Remodelling a minibinder against a stress-response A/B barrel protein

The target, a stress-response A/B barrel domain-containing protein from Microbacterium, possibly represented by one domain: MVLFRVRDDVGAASIAAAVTTLHDLGRHVGVVSWAVERSLDERKGVIIAQDGTFADAEAFREWRSSDAHREAADQMARISDWWVADWEQPAT

The starting design, a 71-residue minibinder: SSSSSSTKRYRLAAGRAREDKNGNLVKEEVEIDLTKDKDGNIVSYIYRGFEDDDEEARKMAEEMMEIFFGQ

Predicted complex (target, then binder):
């Protein structure tokens, strides 16, 4: 899970492009579920929440090391600060 | 009880970026790799920061822990 706080000087077009990039990043093989949402609370700025679930740790590592991930991470780094929380889930 | 799979592993990070004087993107990130037992005790904790005396990096790590595990 990642929270992106977009900087105040970033325009709506750049935010929309970022949301599109994050959605596209979830089309990677091994993704089980994927969500990208904008926070309703904007008192601290625009916050984009991204949450993804992967089939296993290998799928996650492949996604994390992909060129698509690197490019998306670079795009988001230009416009935001971020917090990441990743954890392993037991099988249900 | 003899449960052998009661630990849970987390990887947390907090980051920011800025441009340097040459216009290059500089990323600054702190990471915590931790494991909790079934009772919630931290049994493994590995901190990876960008500079070891950077107070702001330590505050970012503490806030991250409170956000995700707090109270």
């Amino acid at each position: 899970m990642v929270l992106f706080r977009v900087r105040d000087d970033v325009g709506a077009a750049s935010i929309a492009a970022a949301v599109t990039t994050l959605h596209d990043l979830g089309r990677h093989v091994g993704v089980v579920s994927w969500a990208v949402e904008r926070s309703l609370d904007e008192r601290k700025g625009v916050i984009i929440a991204q949450d993804g679930t992967f089939a296993d740790a290998e799928a996650f590592r492949e996604w994390r090391s992909s060129d698509a991930h690197r490019e998306a991470a670079d795009q988001m780094a230009r416009i935001s600060d971020w917090w990441v929380a990743d954890w392993e889930q037991p099988a249900t | 009880s003899s449960s052998s799979s009661s630990t849970k592993r987390y990887r947390l990070a907090a980051g920011r970026a800025r441009e340097d004087k040459n216009g290059n993107l500089v990323k600054e990130e702190v990471e915590i790799d931790l494991t909790k037992d079934k009772d919630g005790n931290i049994v493994s904790y590995i901190y990876r920061g960008f500079e070891d005396d950077d107070e702001e990096a330590r505050k970012m790590a503490e806030e991250m822990m409170e956000i995700f595990f707090g109270q």

The site centres on the target strand from Asp81 to Glu88, together with Leu3, the helical Ala77, and the loop residues Arg7 and Pro90. The binder lays its first strand antiparallel to this strand, with backbone hydrogen bonds from its Arg9, Arg11, Ala13 and Gly15 to the target's Glu88, Asp86, Val84 and Trp82, respectively. Its second strand reaches toward target Ala77 and Trp82, and its second helix sets Phe68 against target Met1, Trp83, Val84 and Ala85. Every structure and outcome here comes from computational prediction, and none is a laboratory measurement. All swaps are in the binder, and the starting design is the first running best.

The first variant combines R9E, R16K, L25I and E29S and is predicted to impair binding. It has no reliable modelled position on the target, so only the old contacts offer clues. Glu9 would put a negative charge beside target Glu88, and Ser29 may be too short to keep Glu29's hydrogen bond to target Trp82.

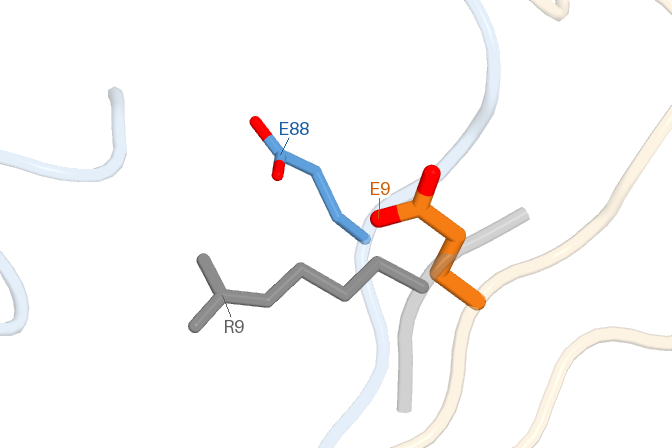
The R9E swap beside target Glu88, with the old side chain in gray, the new one in orange and target residues in blue. In every panel, a dashed line is a polar contact in that particular model; the text counts only contacts that most of the models share.

S5K with A13F is predicted to be advantageous. Position 5 has no persistent contact either way, and Phe13 keeps the backbone hydrogen bond and side-chain contact that alanine made with target Val84. Elsewhere, binder Arg9 loses its backbone bond to Glu88, and binder Leu25 leaves Ala77. These contacts do not explain the gain, but both swaps go forward into the running best.

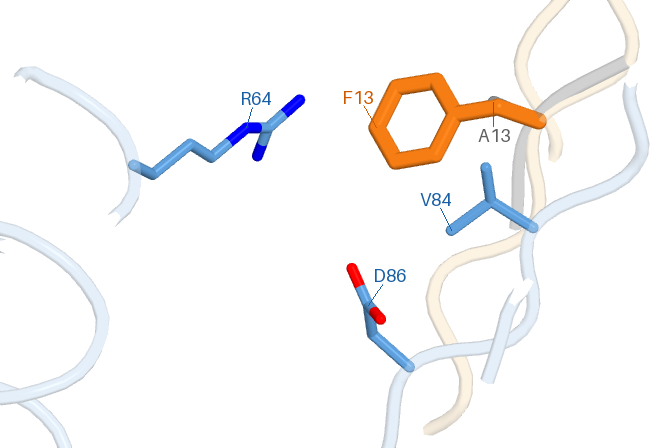
The A13F swap with target Arg64, Val84 and Asp86.

Pairing E29Q with I67A gives a large predicted loss. Gln29 still hydrogen bonds to target Trp82, whereas Ala67 no longer reaches target Trp83, which the isoleucine lay against. Uncovering that broad hydrophobic ring seems the likelier cause, although the lost charge at position 29 could contribute.

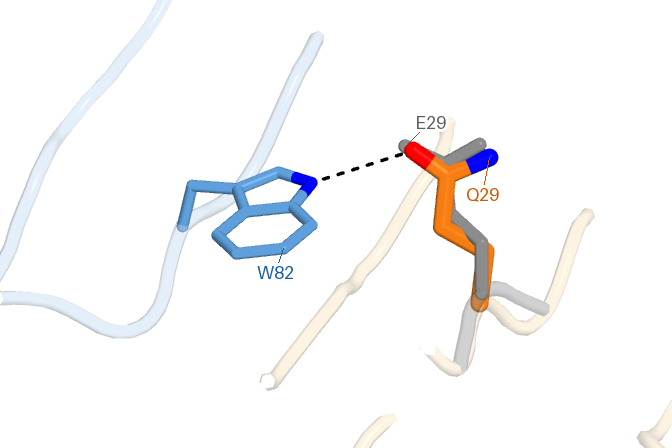
The E29Q swap next to target Trp82.

Together, F13H, A17E and K27Q are expected to reduce affinity. His13 keeps the backbone bond to target Val84 but rests against Trp82. Glu17 leaves target Ala77 and Trp82 for a salt bridge with Arg7 and a hydrogen bond involving the backbone at Asp81. Gln27 loses lysine's salt bridge to target Asp74 and its contact with Trp82, and binder Glu29 stops bonding to that tryptophan. The new contacts, including binder Ala14 with Trp83 and Arg16 with Asp81, apparently do not make up for this rearrangement.

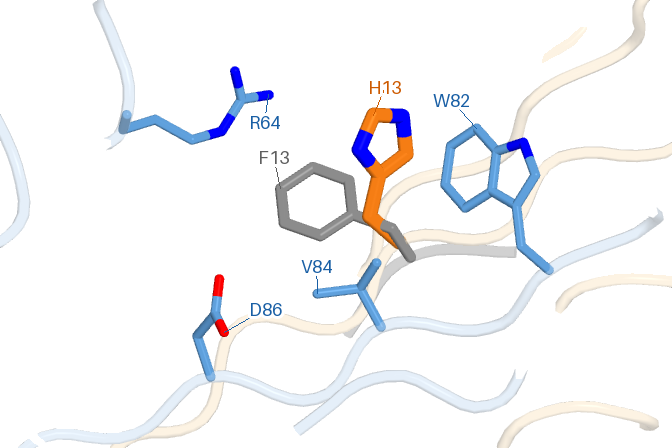
The F13H swap among target Arg64, Trp82, Val84 and Asp86.

The variant carrying A17S, K27I and E63D is predicted to be strongly deleterious, and its placement is uncertain. Ser17 puts a hydroxyl where alanine met the nonpolar surfaces of target Ala77 and Trp82. Ile27 cannot reproduce the salt bridge to target Asp74, and Asp63 shortens a side chain that only grazed target Trp83. Any of these could matter.

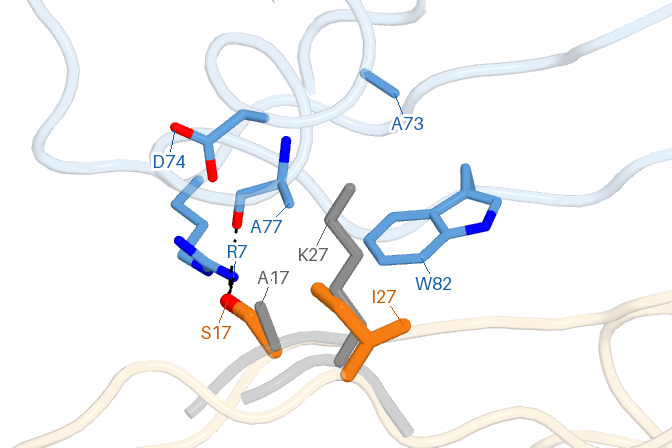
The A17S and K27I swaps with target Arg7, Ala73, Asp74, Ala77 and Trp82.

L12I, G15F, E63M and M64V are predicted to impair binding severely. The binder finds no convincing orientation. Gly15 paired its backbone with target Trp82, and a phenyl ring there may crowd the strands apart. The other swaps also alter neighbours of the target strand, since Leu12 lay against Ala85, and Met64 and, more faintly, Glu63 touched Trp83.

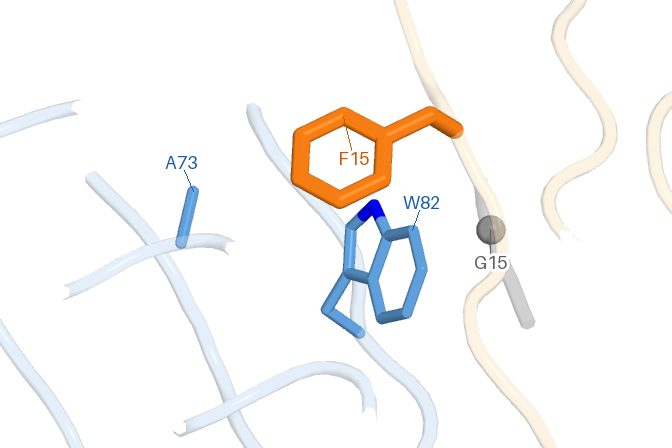
The G15F swap near target Ala73 and Trp82, with the variant superimposed on the earlier design's pose.

A large predicted loss follows from F13Y, L25R and E63Q, with no trustworthy complex to inspect. Tyr13 adds a hydroxyl to the ring beside target Val84, and Gln63 removes a charge near target Trp83. Arg25 replaces a leucine that leaned on target Arg78, so repulsion between the arginines is one plausible contributor.

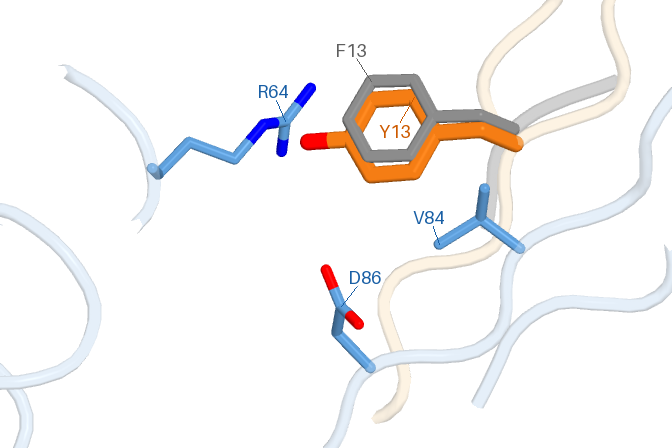
The F13Y swap with target Arg64, Val84 and Asp86.

Combining R11L, L12I, R16K and L25M is predicted to be very damaging. Locally, little looks amiss. Leu11 keeps the backbone bond to target Asp86 and removes a positive charge near Arg64, Ile12 still meets Ala85, Lys16 settles against Asp81, and Met25 adds Ala77 to its contact with Arg78. In the binder's second helix, however, Ile67 leaves Trp83 and Phe68 trades Val84 for Trp87, while Met60 reaches Asp81. A displaced helix may be the real cost.

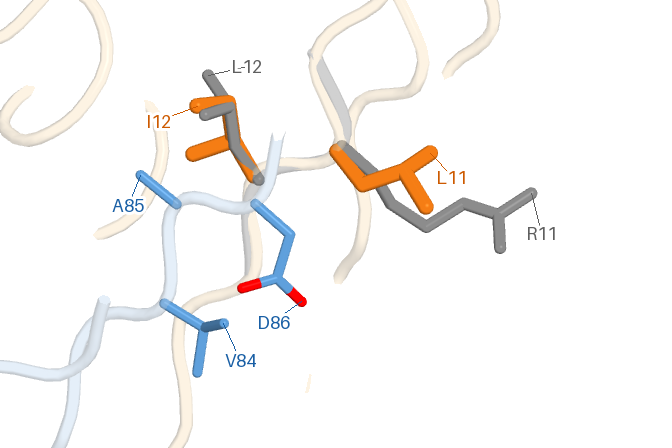
The R11L and L12I swaps along target Val84, Ala85 and Asp86.

F13I with F68Y is predicted to be deleterious. Ile13 preserves both the backbone bond and the side-chain contact with target Val84. Tyr68 retains Ala85 but gives up Met1, Trp83 and Val84 on the target. That suggests the added hydroxyl fits poorly in this largely nonpolar patch, though the swap is not tested alone.

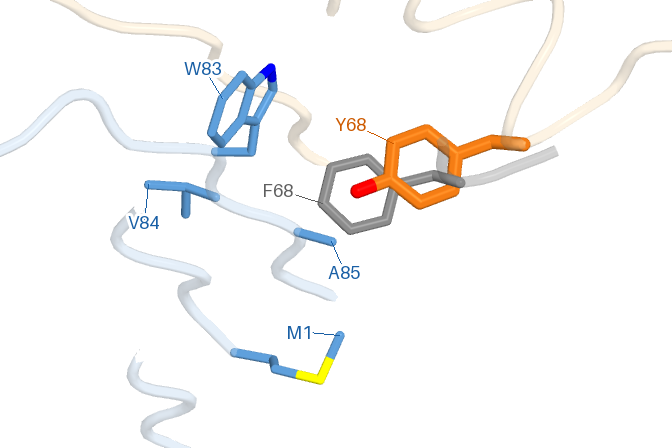
The F68Y swap with target Met1, Trp83, Val84 and Ala85.

K27L, E63Q and F68K are expected to reduce affinity sharply, and the model cannot place the binder with confidence. Lys68 would bring a charge into the hydrophobic patch that phenylalanine covered. Leu27 also forfeits the salt bridge to target Asp74, and Gln63 again neutralizes the glutamate near target Trp83.

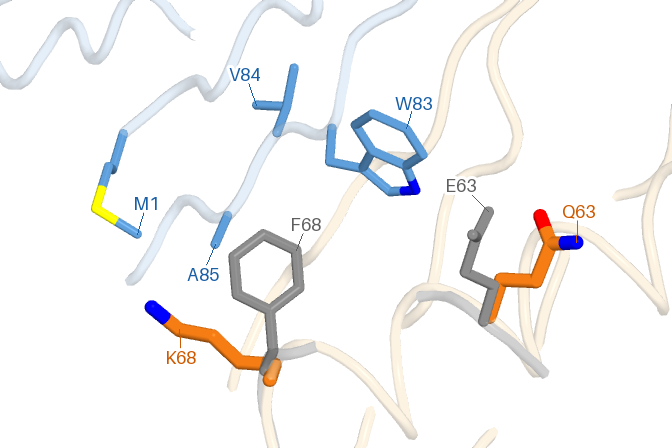
The F68K and E63Q swaps near target Met1, Trp83, Val84 and Ala85.

For Y10Q with R16S, the prediction is a large loss. No dependable binding geometry emerges. Tyr10 rested against target Trp87, while Arg16 only brushed target Asp81 and Trp82, so replacing the aromatic ring with a flexible polar side chain is the more obvious suspect.

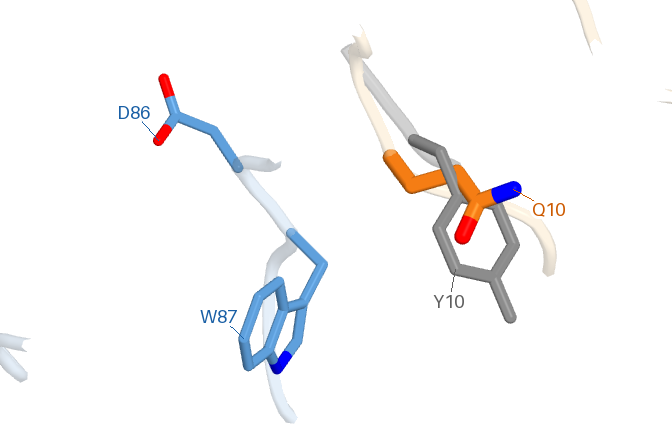
The Y10Q swap beside target Asp86 and Trp87.

Y10V with R16W is predicted to impair binding heavily. Val10 still touches target Trp87, though with a smaller side chain, and Trp16 stays as peripheral as the arginine was. Binder Ile67 loses target Trp83, and Phe68 loses Met1 and Val84. Ala14 and Ile32 of the binder now meet Trp83, and Met64 reaches Asp81, but these seem poor substitutes for the original seating of the helix.

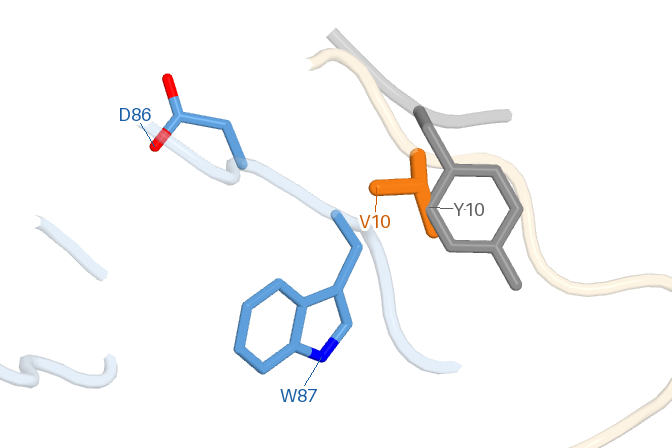
The Y10V swap beside target Asp86 and Trp87.

The combination of K8M, R9M and E63K is predicted to be highly damaging and leaves the binding mode unresolved. Lys8 lay against target Trp87, and Arg9 skimmed target Asp86, Trp87 and Glu88. The methionines remove positive charge near an acidic stretch, while Lys63 reverses the charge near target Trp83. Their effects cannot be separated.

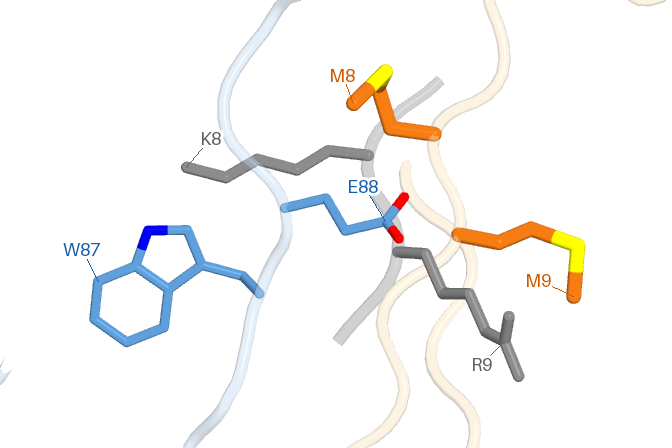
The R9M and K8M swaps near target Trp87 and Glu88, with the variant overlaid on the earlier design's pose.

R11A with G15S brings a large predicted loss, again without a credible docked structure. Both positions paired with the target through their backbones, 11 with Asp86 and 15 with Trp82. Alanine and serine could in principle do the same. As with phenylalanine earlier, there may be too little room for a side chain at 15, although losing Arg11 could also be responsible.

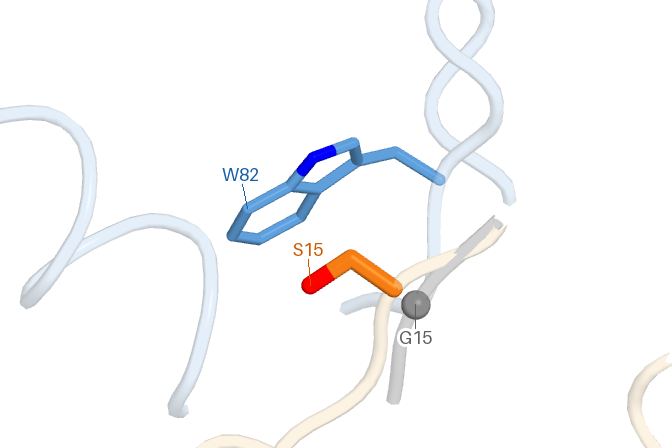
The G15S swap next to target Trp82.

A17V, E63L and F68L are expected to lower affinity greatly. The binder's position is poorly defined. Leu68 is hydrophobic but lacks the flat ring that spanned target Met1 and Trp83 through Ala85, so hydrophobicity alone may not suffice. Val17 adds branching beside target Ala77 and Trp82, and Leu63 removes a polar group near Trp83.

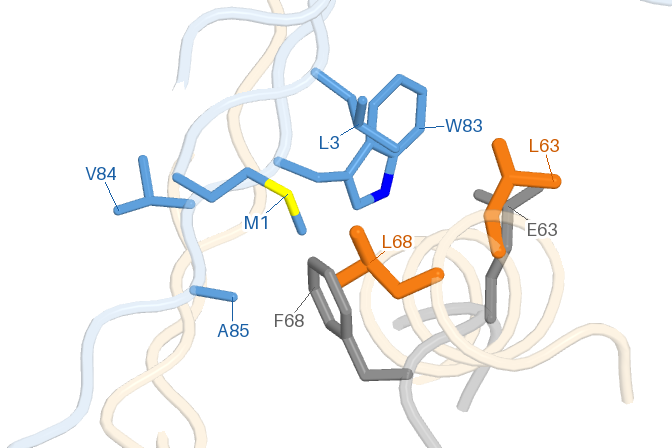
The F68L and E63L swaps with target Met1, Leu3, Trp83, Val84 and Ala85.

K8I, F13A, A17Y and V26I together are predicted to improve binding. Ile8 keeps target Trp87 and adds Pro90, a suitable pair for a nonpolar side chain. Tyr17 offers a ring to target Ala77 and Trp82, where alanine offered only a methyl group. Ala13 keeps just the backbone bond to Val84, and position 26 stays out of contact. Binder Arg9 regains its backbone bond to Glu88, Ala14 meets Trp83 and Arg16 meets Asp81, while Lys27 loses its salt bridge to Asp74. Evidently neither that bridge nor Phe13 is indispensable. This variant becomes the running best, with no single swap able to claim the credit.

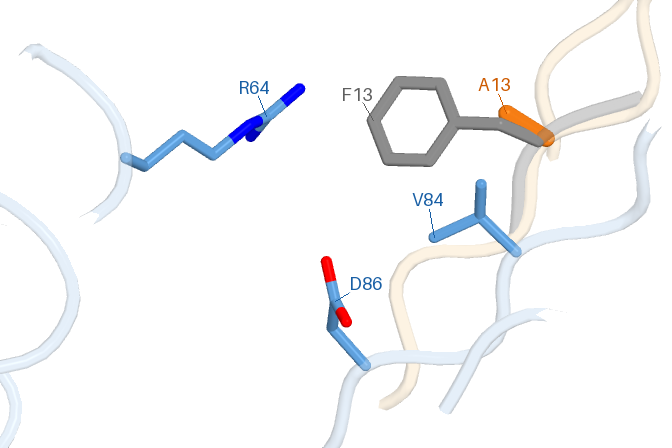
The F13A swap with target Arg64, Val84 and Asp86.

R9G, Y10R and A14E are predicted to be severely deleterious, and no well-defined complex forms. Gly9 removes the salt bridge that Arg9 now makes with target Glu88 and may loosen the strand. Arg10 takes the aromatic partner away from target Trp87, and Glu14 puts a charge where alanine sat snugly against target Trp83.

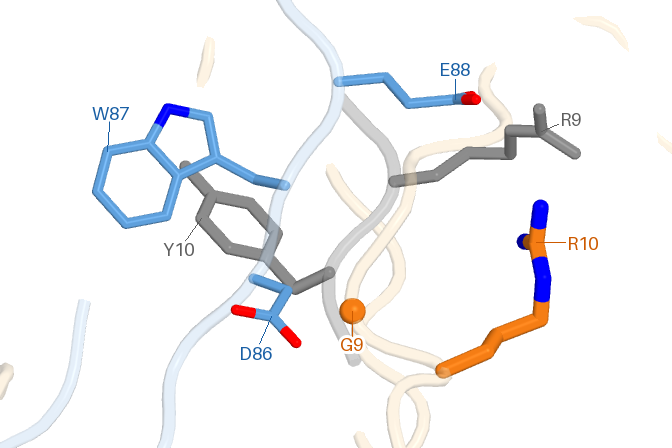
The Y10R and R9G swaps near target Asp86, Trp87 and Glu88, with the variant superimposed on the earlier design's pose.

S6L, D54P and M64I are predicted to be beneficial. Leu6 grazes target Pro90, where serine had no lasting contact. Pro54, like the aspartate before it, stays off the target and may help define the start of the second helix. Ile64 touches target Trp83 more lightly than methionine did, but binder Glu63 now lies against that tryptophan and hydrogen bonds to it. The gain may come from this adjustment, and all three swaps are kept.

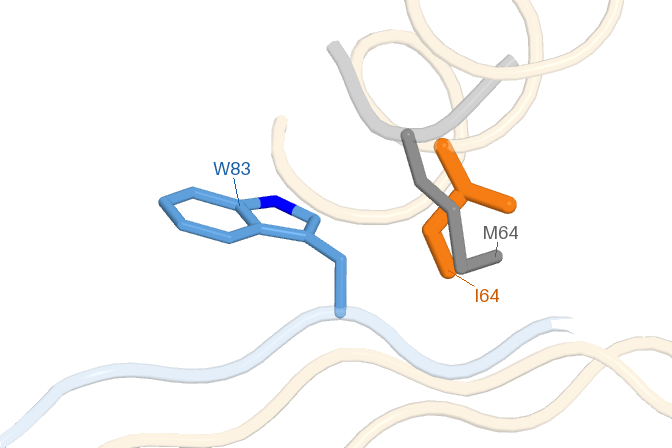
The M64I swap beside target Trp83.

That variant is the overall best, with a confidently modelled interface and a large predicted gain over the start. It carries S5K, S6L, K8I, A17Y, V26I, D54P and M64I, with position 13 back to alanine.

Its sequence: SSSSKLTIRYRLAAGRYREDKNGNLIKEEVEIDLTKDKDGNIVSYIYRGFEDDPEEARKMAEEIMEIFFGQ

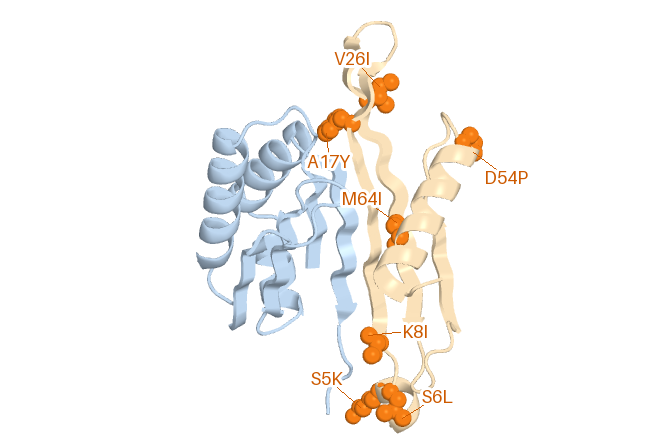
The whole final complex, with the target pale blue, the binder pale orange and the side chains that differ from the start as orange spheres.

For this target, the predictions favor a binder strand that pairs with the stretch from Trp82 to Glu88 through binder positions 9, 11, 13 and 15, with the neighbouring tryptophans well covered. Along that strand they favor a nonpolar residue at 8 and tyrosine at 10 against target Trp87, arginine at 9 opposite Glu88, leucine at 12 against Ala85, alanine at 14 against Trp83, and glycine at 15. Alanine is enough at 13. Target Trp82 is served by an aromatic ring at binder position 17, which also meets Ala77, along with Lys27 and a hydrogen bond from Glu29.

On the binder's helix, the predictions favor Glu63 and Ile67 against target Trp83, and phenylalanine at 68 across Trp83, Val84 and Ala85. They disfavor a side chain at 15, charge at 14, trimming 67, replacing Tyr10, Glu63 or Phe68, and strand changes that pull the helix off its patch. Because the swaps always come in groups, these preferences are inferences, best supported where the same position recurs in several variants.